Student: What is that phenylalanine on a helix of the target, an acylglycerol kinase family protein from Lactiplantibacillus pentosus?

Tutor: It offers an aromatic surface for the binder to lean on, between an aspartate and a short run of arginine, glycine and leucine. Every structure here is computed, and every gain, loss or tie is a calculated estimate, not a measurement.

Student: The target sequence is: MIAEYYIIINELAGSGHGKQVWETIKPILEQRQIHFEYRISEYAGHTIRLAAEYVKTIQRRPNITPVILVVGGDGTLNEALNGIMQVPQQDPIPIAYIPGGSGNDFARGLGMATDPEIALAQVLNNMRPRH

Our first template, a 94-residue minibinder, is: MKTFRESVEESYEENKKRLARLKKRYEEMKESGEYSKEEIRRVRRQMNVAEIFGQLYQHLLDDGSLEETEVVAPEGNRGVIKNGFIYLYKKDEQ

The two are predicted to dock like this:
């Protein structure tokens, strides 16, 4: 199975920290030839729409696993879940979270590092099969 | 200097306040009769996610970790955490 990432970034989270996280991980995704597309969330409620539009329009393909990756704070994650909840899913799409806000309670609870390179590696490794 | 537990406690309390406001809004919308089913359903979804977050914050306060946590929200929806990912399972409905 190959993962394809839909990445929603709140660049304003953490007084701009979300933008710095995104600027760190985007080149890594490109260098590693990870399949992804991304959208920047720009205002309250925007992440709800972006997530809802994605789950309404995504077409499942054989051997491809879509993953939603949220870069931001707990509020950005809350909005993403609200958007996803608009559409029933037979096979739920995995939702990953890289902290880019000032609070990272859920990210820490999920075991995610605050260093963006390490956090991205955790996301990518957790999607790979293990022997 | 704020500890992890203190940060989670603040988030838990803010989420409780948010849920209380959403519940009040939901009841007002239903009683007024002035709102579409879609508008009411939108607020109900916000309440469901706030319930999931509340249970997850409670698990963080109790255990310090969300790994392998499963929570049940209203209407039979479930949140499951595995390998650092969140999965939302919706009760089948239509």
């Amino acid at each position: 199975m190959i993962a394809e990432y839909y990445i929603i970034i709140n660049e304003l989270a953490g007084s701009g920290h979300g933008k710095q996280v995104w600027e760190t991980i985007k080149p890594i995704l490109e260098q590693r030839q990870i399949h992804f597309e991304y959208r920047i969330s720009e205002y309250a409620g925007h992440t709800i729409r972006l997530a809802a539009e994605y789950v309404k329009t995504i077409q499942r393909r054989p051997n491809i696993t879509p993953v939603i990756l949220v870069v931001g704070g707990d509020g950005t994650l809350n909005e993403a879940l609200n958007g996803i909840m608009q559409v029933p899913q037979q096979d739920p799409i995995p939702i990953a979270y890289i902290p880019g806000g000032s609070g990272n309670d859920f990210a820490r609870g999920l075991g995610m590092a605050t260093d963006p390179e390490i956090a991205l590696a955790q996301v990518l490794n957790n999607m790979r099969p293990r022997h | 200097m704020k500890t992890f537990r203190e940060s989670v406690e603040e988030s838990y309390e803010e989420n409780k306040k948010r849920l209380a406001r959403l519940k009040k809004r939901y009841e007002e919308m239903k009683e007024s009769g002035e709102y579409s089913k879609e508008e009411i359903r939108r607020v109900r979804r916000q309440m469901n996610v706030a319930e999931i977050f509340g249970q997850l914050y409670q698990h963080l306060l109790d255990d310090g970790s969300l790994e392998e946590t499963e929570v049940v929200a209203p209407e039979g929806n479930r949140g499951v955490i595995k390998n650092g990912f969140i999965y939302l399972y919706k009760k089948d409905e239509q």

So that phenylalanine is target F106. What does the binder swap V49E+Y87L do?

Tutor: Predicted affinity falls sharply. On binder helix 2, V49 rests against target L81 and N82, whereas glutamate reaches N78 instead. L87, on strand 3, keeps tyrosine's contacts with target P92 and P94. A charge beside leucine may be costly, but this pair alone cannot establish that.

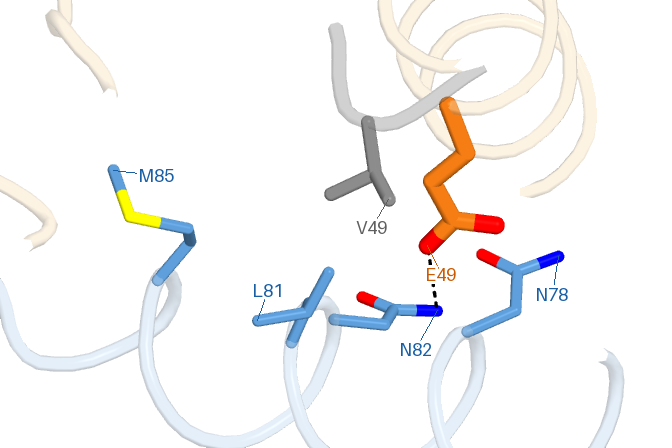
V49E near target N78, L81, N82 and M85, with the old side chain gray, the new one orange and target residues blue. These views use one predicted model apiece and draw its polar contacts as dashes; only those that persist from model to model count as bonds in the text.

Student: What about L60V, further along helix 2?

Tutor: It is predicted to bind worse. Leucine covers target F106 and G109, while valine only grazes G109, probably for lack of reach. Binder F53 and Y57 also lose F106.

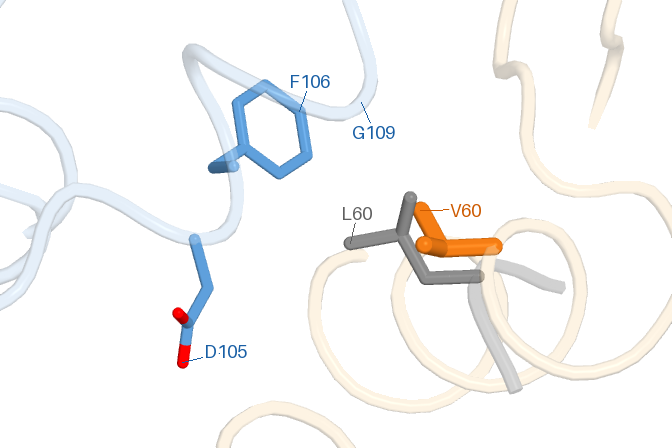
L60V beside target D105, F106 and G109.

Student: And N83Q, in a binder loop?

Tutor: The predicted effect is neutral. The backbone hydrogen bond with target N126 persists, and glutamine's extra packing there brings no evident benefit.

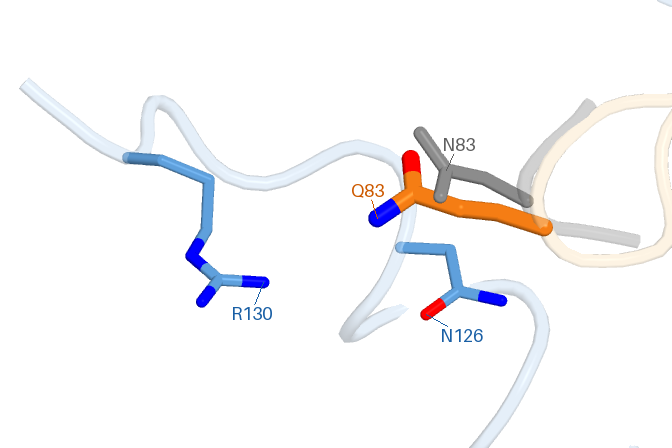
N83Q with target N126 and R130.

Student: How does R45T fare on helix 2?

Tutor: Predicted affinity rises, and this candidate becomes the template. Both side chains lie against target M85 and Q86, so the contacts don't explain the gain. An uncharged residue may suit the methionine better.

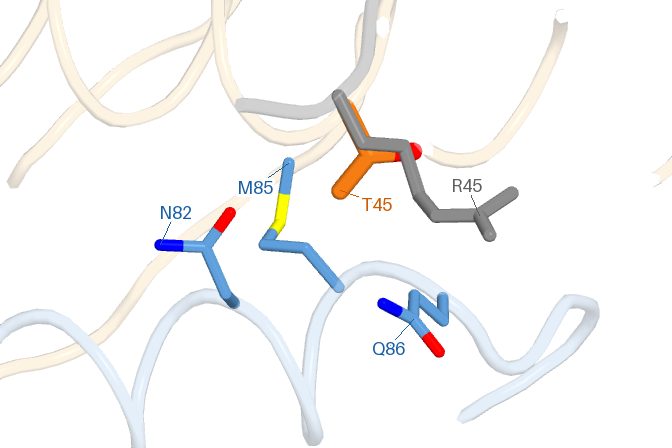
R45T near target N82, M85 and Q86.

Student: What happens with F53V+F85L?

Tutor: It ranks higher, so both swaps carry forward. On helix 2, F53 touches target L77, N78, L81 and F106; valine retains only F106. On strand 3, L85 keeps target P94, A96 and M127 but gives up N126. Hydrogen bonds to target D74 and N82 disappear too. The lost contacts don't explain an improvement, though smaller side chains might ease crowding.

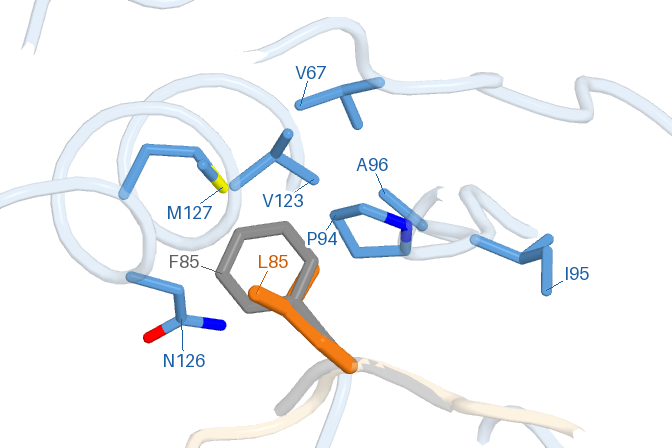
F85L among target V67, P94, A96, N126 and M127.

Student: And F4L+L56I?

Tutor: This candidate is predicted to bind more weakly. On helix 1, F4 lies against target D105 and R108, but leucine reaches only R108. I56, on helix 2, still meets target F106. Losing the ring's broad face could matter, though either swap may be responsible.

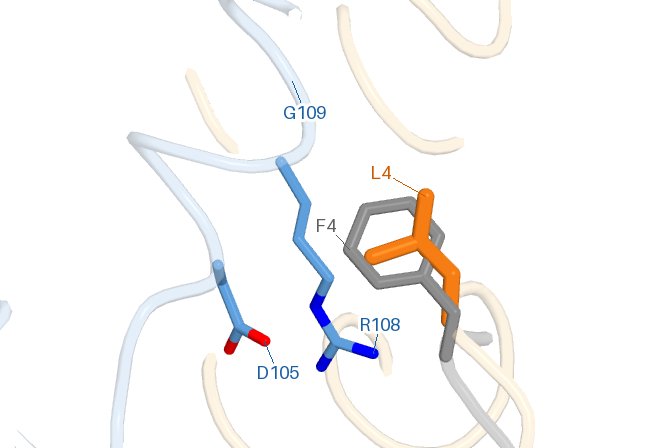
F4L beside target D105, R108 and G109.

Student: What does V49P+N83S do?

Tutor: It ranks far lower. Proline keeps target N82 and M85 but loses L81, and binder T45 and K90 lose M85. S83 preserves the backbone bond with target N126. Proline lacks the amide hydrogen a helix needs, making it the likelier cause.

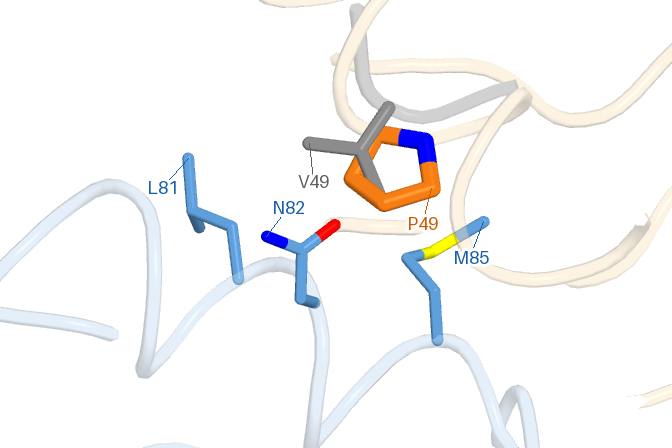
V49P with target L81, N82 and M85.

Student: How about G84L, in the loop before strand 3?

Tutor: The predicted effect is strongly negative. Glycine just brushes target I95, L110 and N126; with leucine, no reliable binding arrangement emerges. The loop may need glycine's small size or unusual backbone angles.

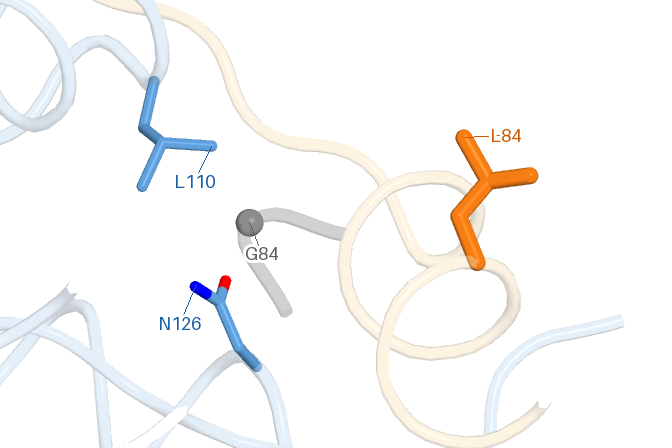
G84L, laid onto the earlier design's pose, near target L110 and N126.

Student: And L66F+E93Y, both in loops?

Tutor: Predicted affinity holds steady, so the template stays. Phenylalanine keeps leucine's packing on target F106 and G109 and its backbone bond with G109, while adding L110. Neither residue at binder position 93 makes lasting contact.

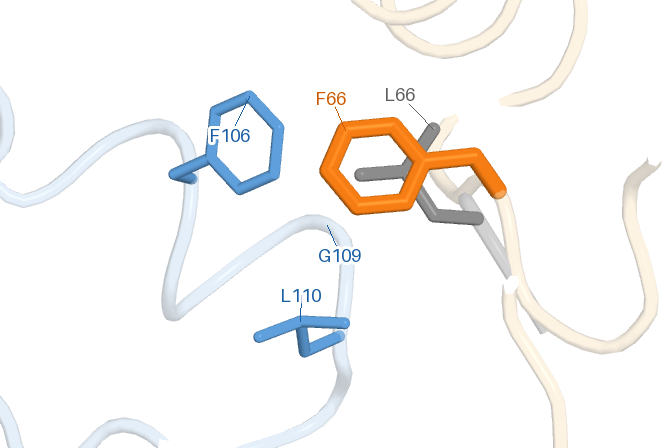
L66F against target F106, G109 and L110.

Student: What comes of F4Y+R42F?

Tutor: It is predicted to bind more tightly and becomes the template. Tyrosine keeps the ring against target D105 and R108, and its hydroxyl allows hydrogen bonds to the backbone of D105 and G109. On helix 2, R42 hardly meets target Q86, whereas phenylalanine settles against I48 and Q86. Either or both could supply the gain.

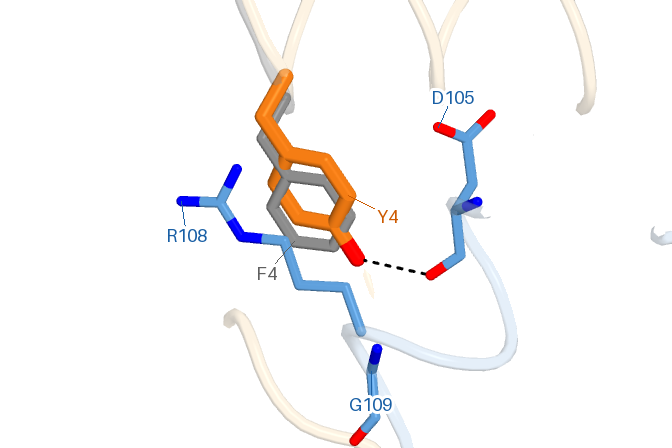
F4Y with target D105, R108 and G109.

Student: What about T45L+Q46N, on helix 2?

Tutor: It ranks about level. Leucine covers target M85 and Q86 as threonine does, and N46 sits closer to target N82 than glutamine. Position 45 seems to accept either uncharged side chain.

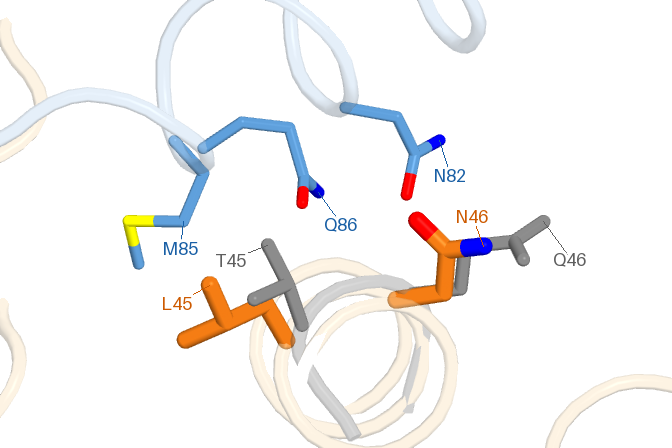
T45L+Q46N beside target N82, M85 and Q86.

Student: And V49Y?

Tutor: It is predicted to bind much worse. Tyrosine keeps target L81 but trades N82 and M85 for D74 and N78, and binder Y57 loses F106. With the glutamate and proline candidates, this suggests a snug site wanting a compact hydrophobic residue that leaves the helix intact.

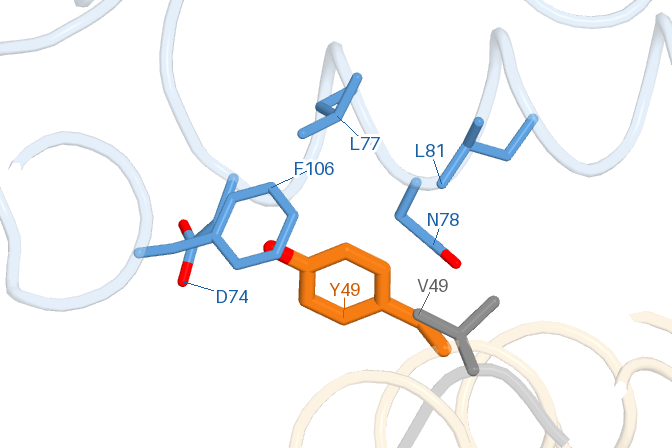
V49Y, with the old binder laid onto the new pose, near target D74, L77, N78, L81 and F106.

Student: What does the reversal L85F do?

Tutor: Predicted affinity is essentially unchanged, so leucine stays. The ring adds target V67 and N126 to P94, A96 and M127, to no apparent advantage. That hints that F53V drives the earlier paired gain, although the template now differs.

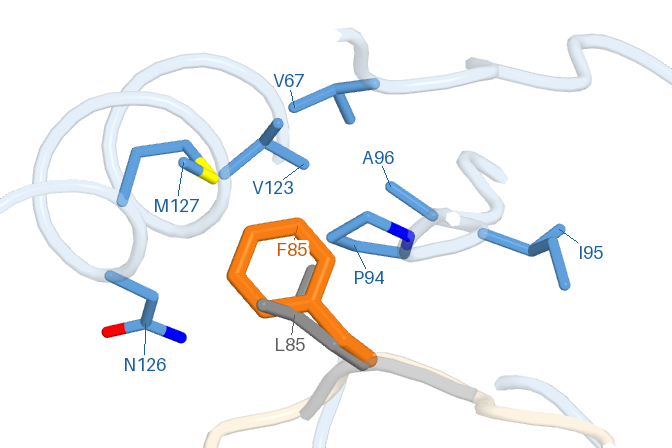
L85F among target V67, P94, A96, N126 and M127.

Student: How does R18Q fare on helix 1?

Tutor: The predicted effect is negligible. Arginine only skims target N78 and glutamine has no lasting partner, so this position appears peripheral.

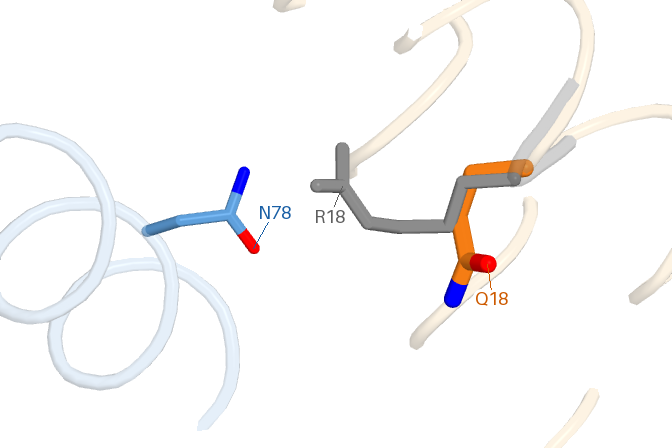
R18Q near target N78.

Student: And Y4Q+I86Y?

Tutor: Predicted affinity falls. Glutamine still touches target R108 but loses tyrosine's packing on D105 and its hydrogen bonds. On strand 3, Y86 keeps target L77 and the packing and backbone bond with I95, but exchanges F106 for L110. Both lose something, so the cost cannot be divided.

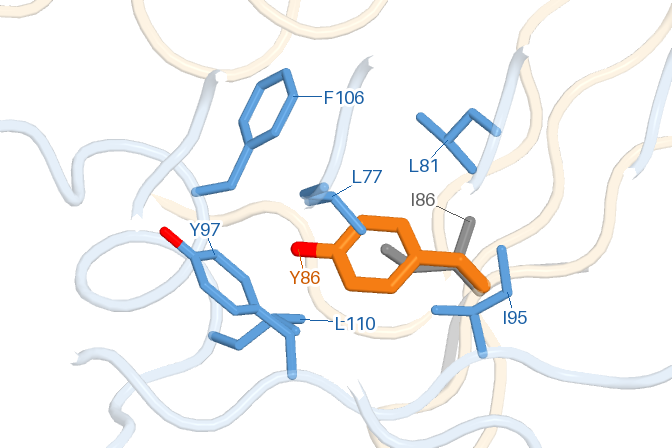
I86Y among target L77, L81, I95, Y97, F106 and L110.

Student: What about N83D+E93D?

Tutor: It ranks much the same. D83 maintains the backbone bond with target N126, and D93 merely brushes target P88. Neither position seems particular about its side chain.

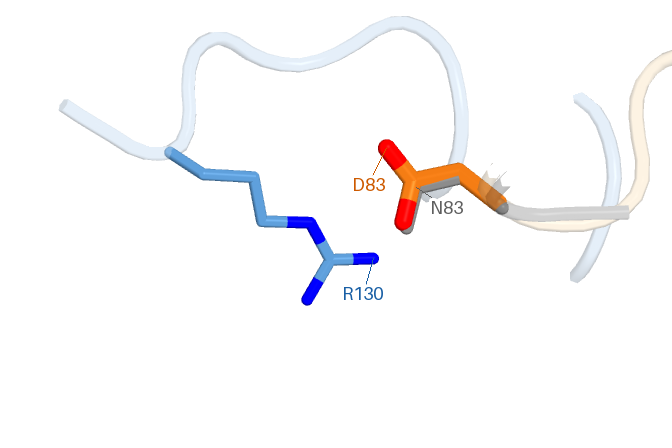
N83D near target R130.

Student: And L66A+E93S?

Tutor: This candidate is predicted to bind worse. Alanine keeps the backbone bond with target G109 but loses leucine's packing on F106, G109 and L110. S93 scarcely reaches target Q89. Since other candidates tolerate swaps at 93, the missing hydrophobic bulk at 66 is the likelier cause.

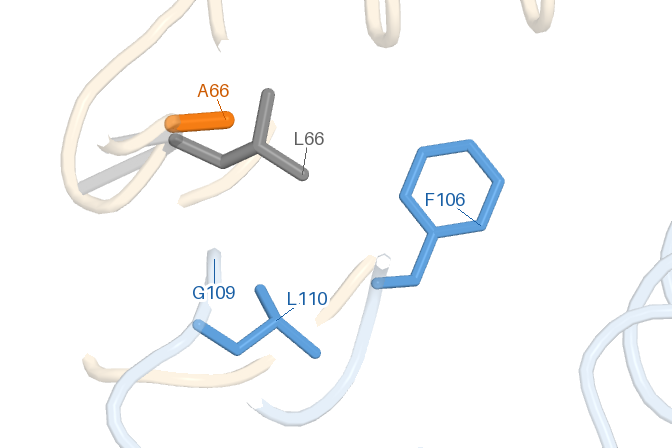
L66A beside target F106, G109 and L110.

Student: What does Y87L do alone?

Tutor: Predicted affinity stays put. Leucine keeps tyrosine's contact with target P94 and adds P92, so the prolines apparently accept either shape. Though the template differs, this points to V49E for the first candidate's steep fall.

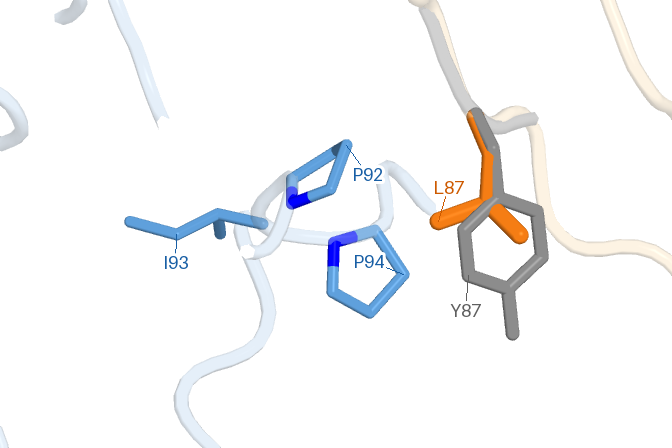
Y87L with target P92, I93 and P94.

Student: How about Y57I+L60K, on helix 2?

Tutor: It ranks lower. Y57 rests on target F106, whereas isoleucine meets G109, and K60 barely reaches the G109 that leucine covers. Binder Y4 also loses its hydrogen bonds. Binder K2 gains a salt bridge to target D105, which apparently cannot compensate.

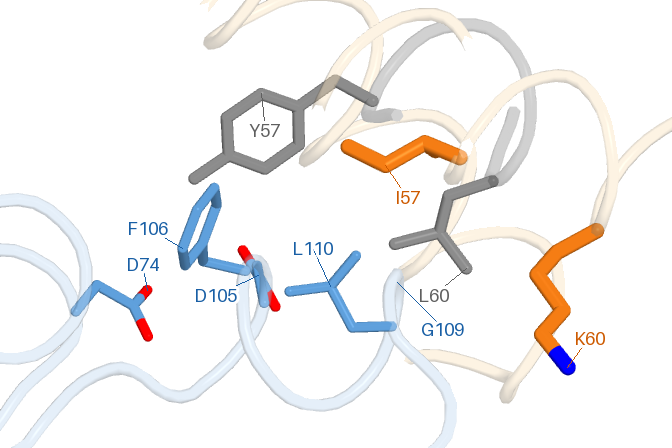
Y57I+L60K near target D74, D105, F106, G109 and L110.

Student: Which design comes out best overall?

Tutor: The template carrying F4Y+R42F+R45T+F53V+F85L. It ranks far higher than the start, with a confidently predicted interface. Its sequence is: MKTYRESVEESYEENKKRLARLKKRYEEMKESGEYSKEEIRFVRTQMNVAEIVGQLYQHLLDDGSLEETEVVAPEGNRGVIKNGLIYLYKKDEQ

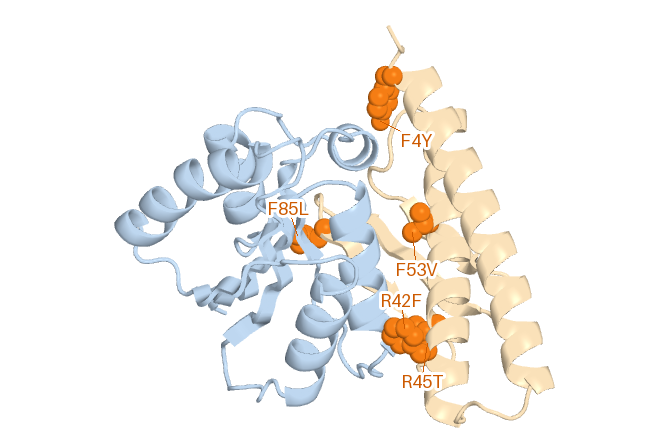
The final complex, with the target pale blue, the binder pale orange and side chains that differ from the start as orange spheres.

Student: So what does this target want from a binder?

Tutor: The predictions favor hydrophobic cover around target F106, G109 and L110, from binder L56, Y57, L60 and a sizeable residue at 66. Near target D105, they favor tyrosine at binder position 4, with S7 and S11 supplying hydrogen bonds.

Along target L81, M85 and Q86, the favored helix has compact V49, an uncharged residue at 45 and F42 reaching target I48, with valine at 53 further along. Binder strand 3 pairs its backbone with target I95 through I86, flanked by leucine or phenylalanine at 85 and leucine or tyrosine at 87. Binder positions 18, 83 and 93 look permissive.

The predictions argue against charge, proline or a large ring at 49, bulk in place of G84, and shortening 60 or 66. Extra contacts alone don't ensure a higher rank.